# Point mutations in a minibinder against a bacterial muconolactone isomerase domain

A lysine stands out at the binding site of the target, a bacterial muconolactone isomerase domain-containing protein. It sits in a helix just beyond a loop rich in alanine and proline, and offers a binder both a positive charge and a long hydrocarbon stem.

Target sequence: MQFMVSINLNPEKAKAAPSKDLAEAEAQVVRGFYMDGLVRQIWVRADGSGAIILAEAESAEIAAKQLAELPLVREGILLAPEVVALAPYFGFAPRA

Starting minibinder, 64 residues: SDYREREEELKEEFLERMEERGAEDLDEAYDIAQEIAEEAESPYELFFYWITLIGFAYFYLANQ

Here is the predicted structure of the unmutated complex.
Amino acid sequence: MQFMVSINLNPEKAKAAPSKDLAEAEAQVVRGFYMDGLVRQIWVRADGSGAIILAEAESAEIAAKQLAELPLVREGILLAPEVVALAPYFGFAPRA
Amino acid sequence: SDYREREEELKEEFLERMEERGAEDLDEAYDIAQEIAEEAESPYELFFYWITLIGFAYFYLANQ
């Protein structure tokens, strides 16, 4: 089942750029989630306000729980993931 | 205004600082990117600068 996940910057905690080690840890966790199939696609919002993830999981609760383990979320620099369930677009069905 | 125009300005500033220091590796590139990002006036601007430059640093060094 697929989900749109929004992860928002916490402006109260984002006072300095993350360290190289923290940034690398975040990248490696995201890569692992990509290899495991939890993260199908990830984007950063162009205004610096956070990230958007296309997630694949058994439930919204599982997606939120696993994505809360992201190092930047654990540090509070990013807020808790917000999850919306998705369905396929019906208009792409074959037509006469 | 335009995020694309601001991205290009940031990349040019990054490359200028890389050249001025003779910087050639990821550690030096990270330091420069963090320095530029920390000149930002707000947390959202800081993260926009940081995201833009970290991504560009990896791309730039991979193509050297």
């Amino acid at each position: 089942m697929q989900f749109m996940v929004s992860i928002n910057l916490n402006p109260e905690k984002a006072k300095a750029a993350p360290s190289k080690d923290l940034a690398e840890a975040e990248a490696q966790v995201v890569r692992g989630f990509y290899m495991d199939g939890l993260v199908r696609q990830i984007w950063v919002r162009a205004d610096g306000s956070g990230a958007i993830i296309l997630a694949e999981a058994e439930s919204a609760e599982i997606a939120a729980k696993q994505l809360a383990e992201l190092p930047l979320v654990r540090e509070g620099i990013l807020l808790a993931p917000e999850v919306v369930a998705l369905a396929p677009y019906f208009g792409f069905a074959p037509r006469a | 205004s335009d995020y694309r125009e601001r991205e290009e300005e940031l990349k040019e500033e990054f490359l200028e600082r890389m050249e001025e220091r003779g910087a050639e590796d990821l550690d030096e590139a990270y330091d420069i990117a963090q320095e530029i990002a920390e000149e930002a006036e707000s947390p959202y601007e800081l993260f926009f600068y940081w995201i833009t430059l970290i991504g560009f640093a990896y791309f730039y060094l991979a193509n050297q």

In the starting design, binder helix 2 meets this lysine, K20, and follows the target loop back to A17. Helix 3 covers target residues from L9 to A23 and, together with Y3 of helix 1, reaches a second target segment, V44 to S49. All structures and effects on binding described here are computed rather than measured, and may be mistaken. Each mutant is compared with the parent, meaning the best design up to that point.

## L26F

Predicted affinity is higher with L26F, in binder helix 2. Leucine and phenylalanine both rest against target K20, and the broader ring may cover the lysine's stem better. Nearby, binder Y30 gains contact with target S19 and hydrogen bonds to the backbone of P18 and S19, although these need not be the cause of the improvement. The mutant becomes the parent.

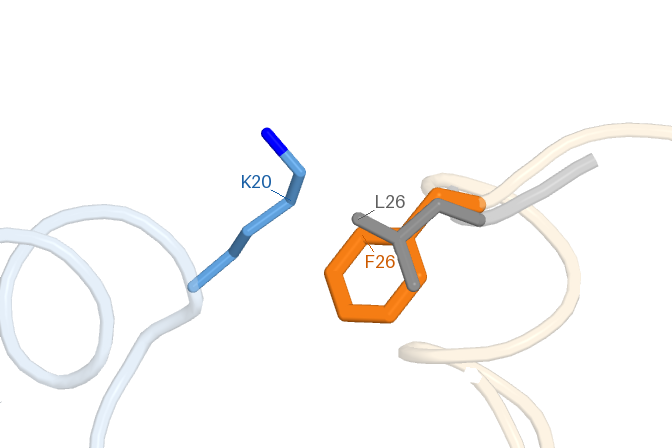
Binder mutation L26F beside target K20, with the old side chain in gray, the new one in orange and target residues in blue. Each close-up shows one of several predicted models, with close polar atoms joined by dashes; some don't hold up in repeat predictions, and the text doesn't count them.

## Y30M

Y30M, one turn further along helix 2, is predicted to be harmful. The parent's tyrosine lies across target S19, K20 and A23 and hydrogen-bonds to the backbone of P18 and S19. Methionine, with neither ring nor hydroxyl, keeps only the K20 contact, and binder F26 loses touch with that lysine. A new salt bridge from binder D31 to K20 and a hydrogen bond from binder W50 to the P18 backbone apparently do not compensate.

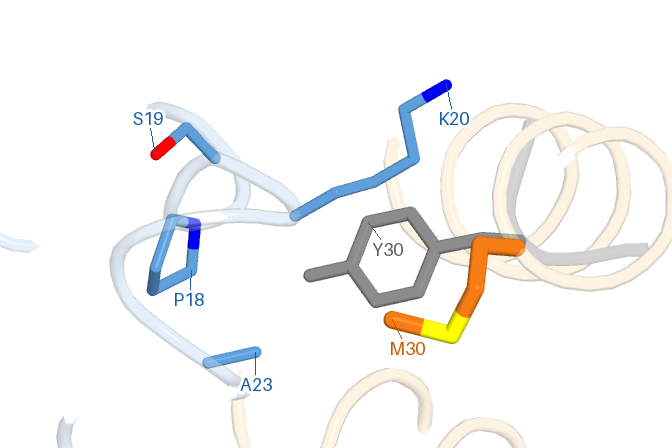
Binder mutation Y30M with target P18, S19, K20 and A23.

## Y30W

With Y30W, predicted binding is weaker. Tryptophan still reaches target K20 and A23 but gives up the S19 contact and the tyrosine's backbone hydrogen bonds. Binder E38 also loses its bond to the backbone of target A17. An aromatic surface alone thus seems insufficient, probably because the indole cannot place a polar group where tyrosine holds its hydroxyl.

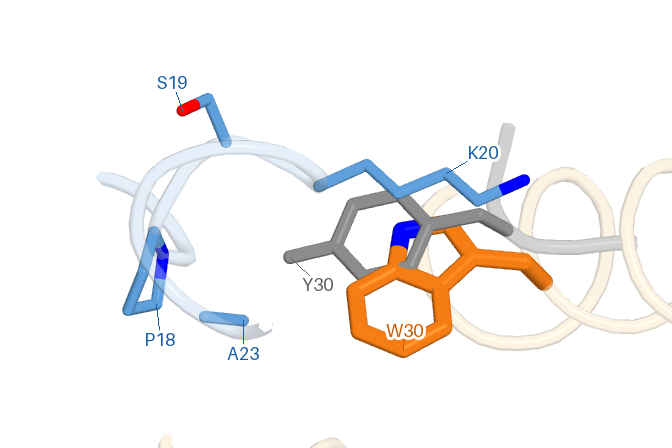
Binder mutation Y30W with target P18, S19, K20 and A23.

## P43V

P43V, at the start of binder helix 3, lowers predicted affinity. Valine touches target P11 and A14 just as proline does. The losses are in helix 2, where binder Q34 no longer leans on target A17 and E38 no longer bonds to its backbone. Proline's constrained backbone suits the beginning of a helix, and it may help set how the binder meets the loop.

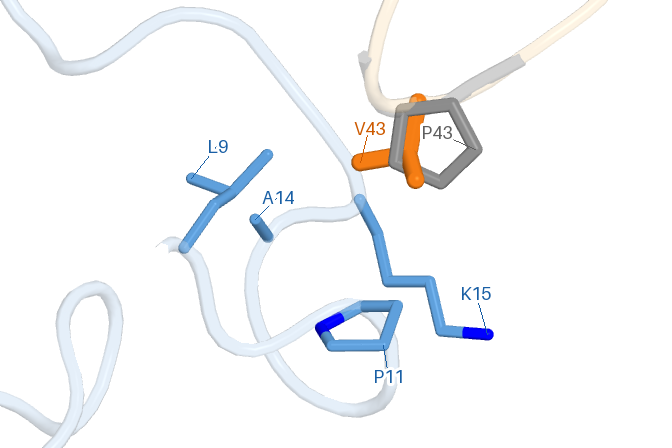
Binder mutation P43V near target L9, P11, A14 and K15.

## L46F

The helix 3 mutation L46F is predicted to be severely damaging. In the parent, leucine nestles against target A16 and A17. The mutant cannot be placed reliably on the target, so there are no new contacts to interpret. One possibility is that a rigid ring fits poorly against these small alanines, where the target backbone is close at hand.

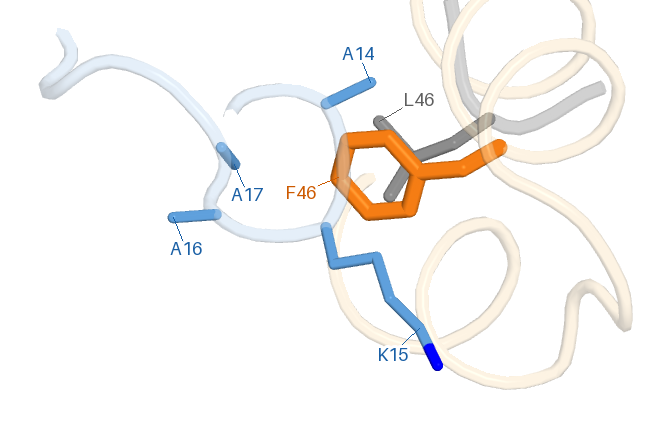
Binder mutation L46F near target A14, K15, A16 and A17.

## Y30A

Shortening the side chain with Y30A weakens predicted binding. Alanine remains next to target K20 but cannot reach S19 or A23 or supply the tyrosine's hydrogen bonds. Binder F26 loses its contact with K20, and the salt bridge to that lysine passes from binder D27 to D31, while binder Y58 picks up target A27. Methionine, tryptophan and alanine all forfeit the backbone bonds of Y30, which suggests that these bonds are part of its value.

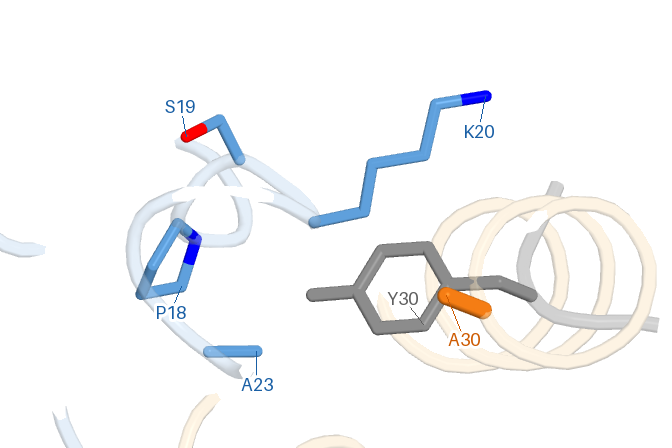
Binder mutation Y30A with target P18, S19, K20 and A23.

## D27Y

Predicted affinity is far lower for D27Y, in helix 2. The aspartate forms a salt bridge with target K20. Tyrosine still touches the lysine but has no negative charge to pair with it, and binder E38 also loses its hydrogen bond to target A17. The missing charge pair is the likeliest explanation.

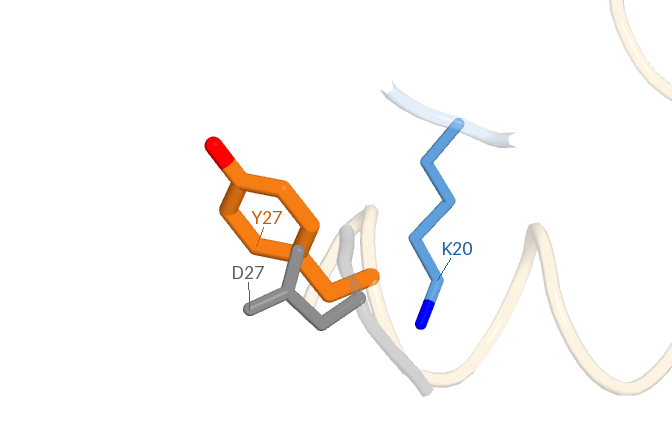
Binder mutation D27Y beside target K20.

## Q34D

Q34D, also in helix 2, is predicted to be harmful. The parent's glutamine lies against target A17 and hydrogen-bonds to its backbone. Aspartate only grazes that residue, and the bond from binder E38 to A17 disappears as well. Shorter by a methylene and lacking an amide donor, aspartate is probably less able to engage the loop's exposed backbone.

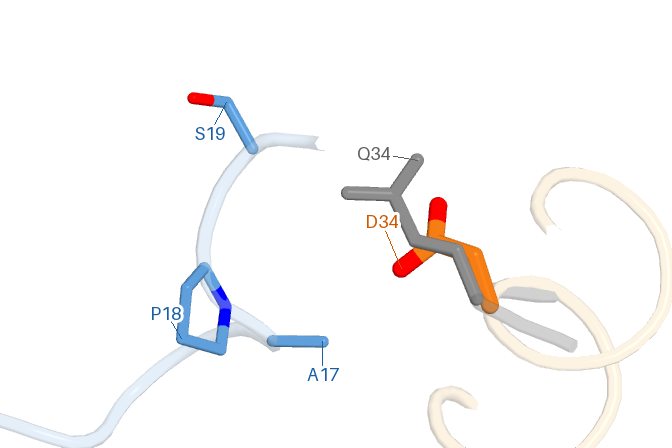
Binder mutation Q34D near target A17, P18 and S19.

## Y3W

In helix 1, Y3W is predicted to be harmless, leaving the design about level with the parent. Tyrosine contacts target A46 and D47, whereas tryptophan contacts A46 alone. Either the D47 contact contributes little or the larger ring makes up for it. With no clear gain, the parent keeps Y3.

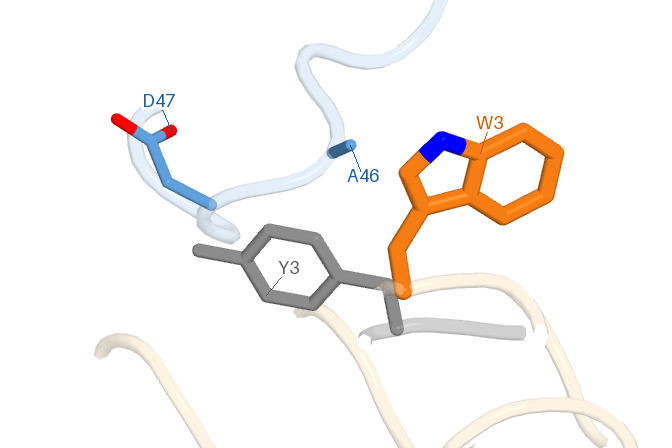
Binder mutation Y3W beside target A46 and D47.

## Y49R

Y49R, in helix 3, is predicted to be advantageous. Neither tyrosine nor arginine makes lasting contact with the target, so the contacts do not explain the result. The effect may arise within the binder, since arginine generally favors helices and could pair with the binder's many acidic residues. Y49R joins L26F in the parent.

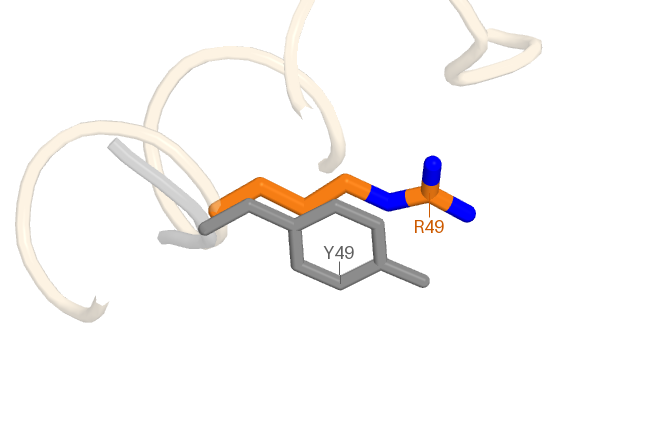
Binder mutation Y49R, with no target residue close enough to be drawn.

## L46A

Predicted binding is much weaker with L46A. The binder's leucine reaches target A16 and A17, but alanine maintains no contact with the target, and binder E38 no longer rests against A17. Removing most of the side chain probably leaves a gap beside the loop where the parent offers a nonpolar surface.

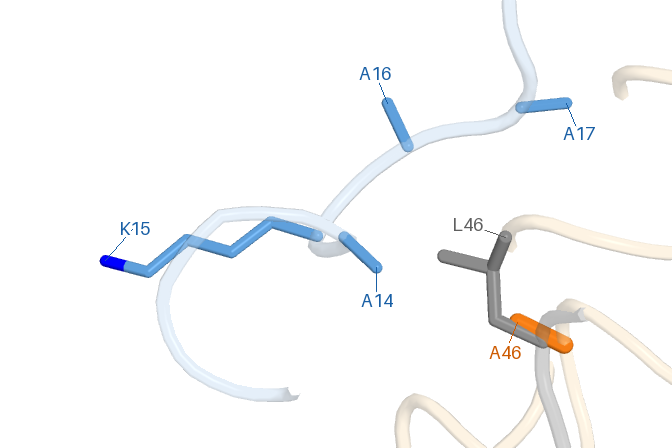
Binder mutation L46A near target A14, K15, A16 and A17.

## P43L

P43L is predicted to be highly damaging. Leucine retains target P11 and A14 and adds L9, while binder F47 gains contact with target A14 and P18. In helix 2, however, Q34 loses a hydrogen bond to the P18 backbone and E38 comes away from target A16 and A17. As with valine, replacing the proline disturbs Q34 and E38, suggesting that local gains do not repay a looser hold further along the loop.

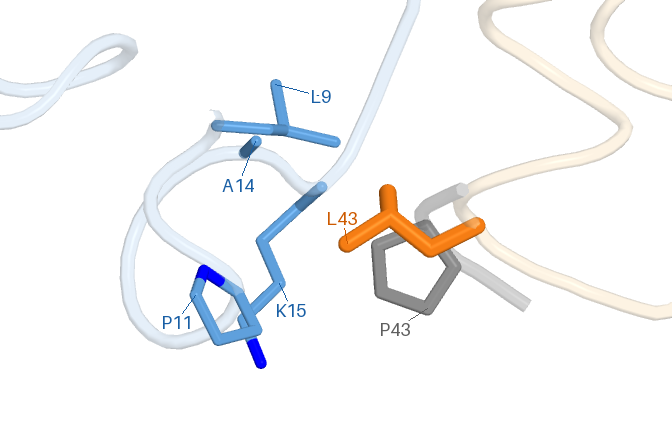
Binder mutation P43L near target L9, P11, A14 and K15.

## F26L

The reversion F26L, now in a parent carrying R49, lowers predicted affinity. Both side chains touch target K20, and no other contact changes. The preference for phenylalanine therefore holds without any change in the hydrogen bonds of binder Y30. Better coverage of the lysine remains plausible, though the contacts do not establish it, and F26 stays.

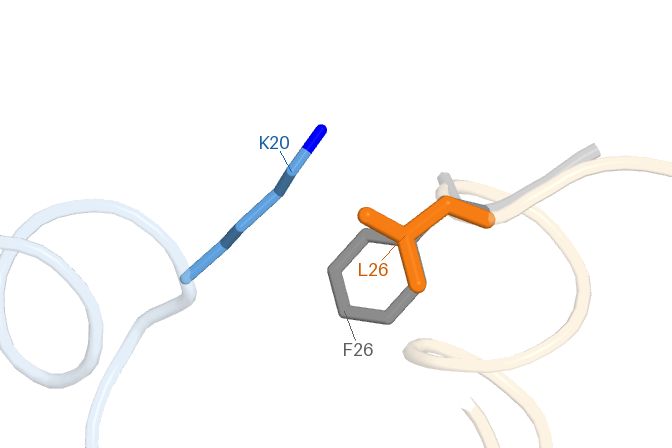
Binder mutation F26L beside target K20.

## A33V

A33V, in helix 2, is predicted to be helpful. Neither residue is in sustained contact with the target, and the changes elsewhere are all losses. Binder Y30 gives up its hydrogen bond to target S19, binder Q34 its bond to target A17, and binder W50 its contact with A17. These do not account for the gain, which might instead come from valine filling space within the binder. The mutation is carried forward with L26F and Y49R.

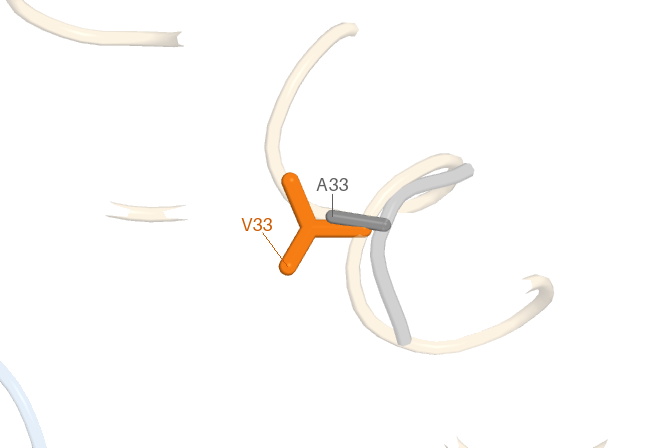
Binder mutation A33V, with no target residue near enough to be shown.

## L46W

With L46W, predicted affinity is far lower. Tryptophan extends beyond leucine's partners, target A16 and A17, to touch L9, A14 and P18. Its neighbors in helix 3 rearrange: binder P43, Y44 and F48 lose target P11-region and second-segment contacts, namely A14, P11 and A46 respectively, while binder Y44 gains target G48 and binder F47 gains target G50. The bulky indole seems to push the helix out of position. Given the phenylalanine and alanine results, the site appears to need leucine's size and shape.

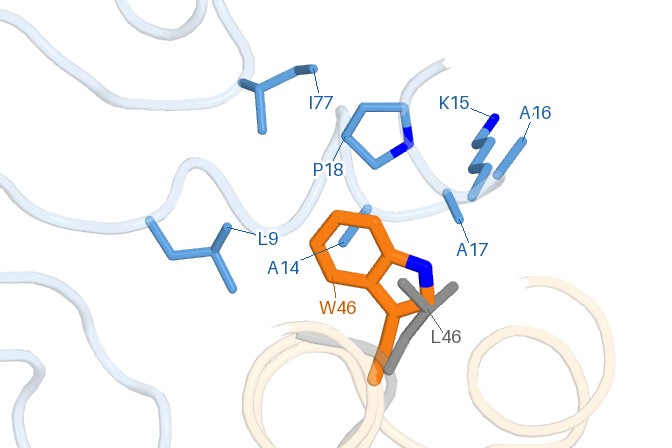
Binder mutation L46W with target L9, A14 through P18, and I77.

## W50F

W50F, in helix 3, gives weaker predicted binding. Tryptophan spans target P18, A23 and L72, linking the loop to residues in the target's helices. Phenylalanine keeps only P18, and is presumably too small to bridge this nonpolar patch. Binder Y30 regains its hydrogen bond to the backbone of target S19, apparently without offsetting the loss, and the parent retains W50.

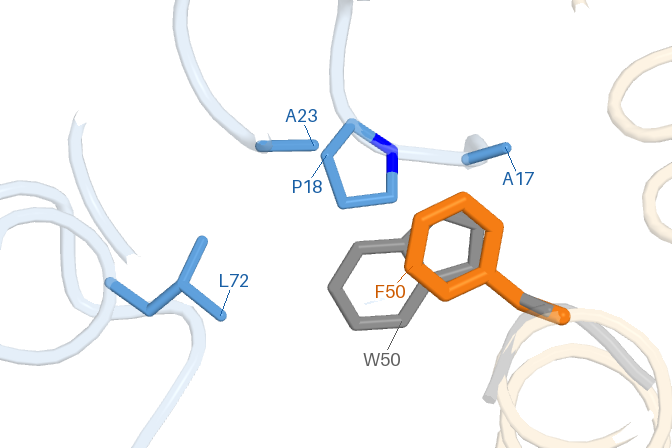
Binder mutation W50F with target A17, P18, A23 and L72.

## The resulting design

The best design carries L26F, Y49R and A33V. Its predicted binding is much stronger than that of the starting design, and its interface is modelled with confidence.

Final sequence: SDYREREEELKEEFLERMEERGAEDFDEAYDIVQEIAEEAESPYELFFRWITLIGFAYFYLANQ

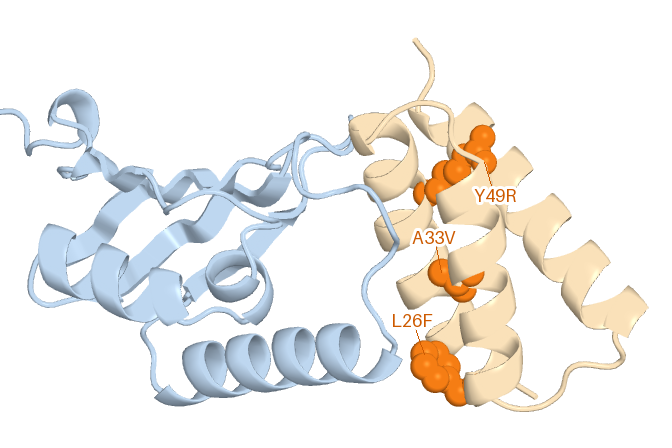
The whole final complex, with the target in pale blue, the binder in pale orange and the side chains that differ from the start as orange spheres.

## What the target wants from a binder

Around target K20, the predictions favor serving both parts of the lysine, with aspartate at binder position 27 for its charge and phenylalanine at 26 and tyrosine at 30 for its stem. They also favor polar groups that reach the backbone of the adjoining loop. In the final design, binder Y30 and Q34 bond to target P18, and binder E38 to target A17.

On binder helix 3, the predictions favor nonpolar side chains of particular shapes: proline at 43 against target P11 and A14, leucine at 46 against A16 and A17, and tryptophan at 50 across P18, A23 and L72. Binder Y44, F47, F48, I51 and Y58 also contact the target but, like E38, are untested by mutation. Position 3 accepts tyrosine or tryptophan. Away from direct contact, valine at 33 and arginine at 49 are preferred, for reasons that remain uncertain.

The changes predicted to cost most are trading the charge at 27 for tyrosine, putting leucine at 43, and making position 46 either aromatic or as small as alanine. Touching more of the target is not enough, as P43L and L46W show. The predictions favor side chains that fit their own place while leaving their neighbors seated on the loop.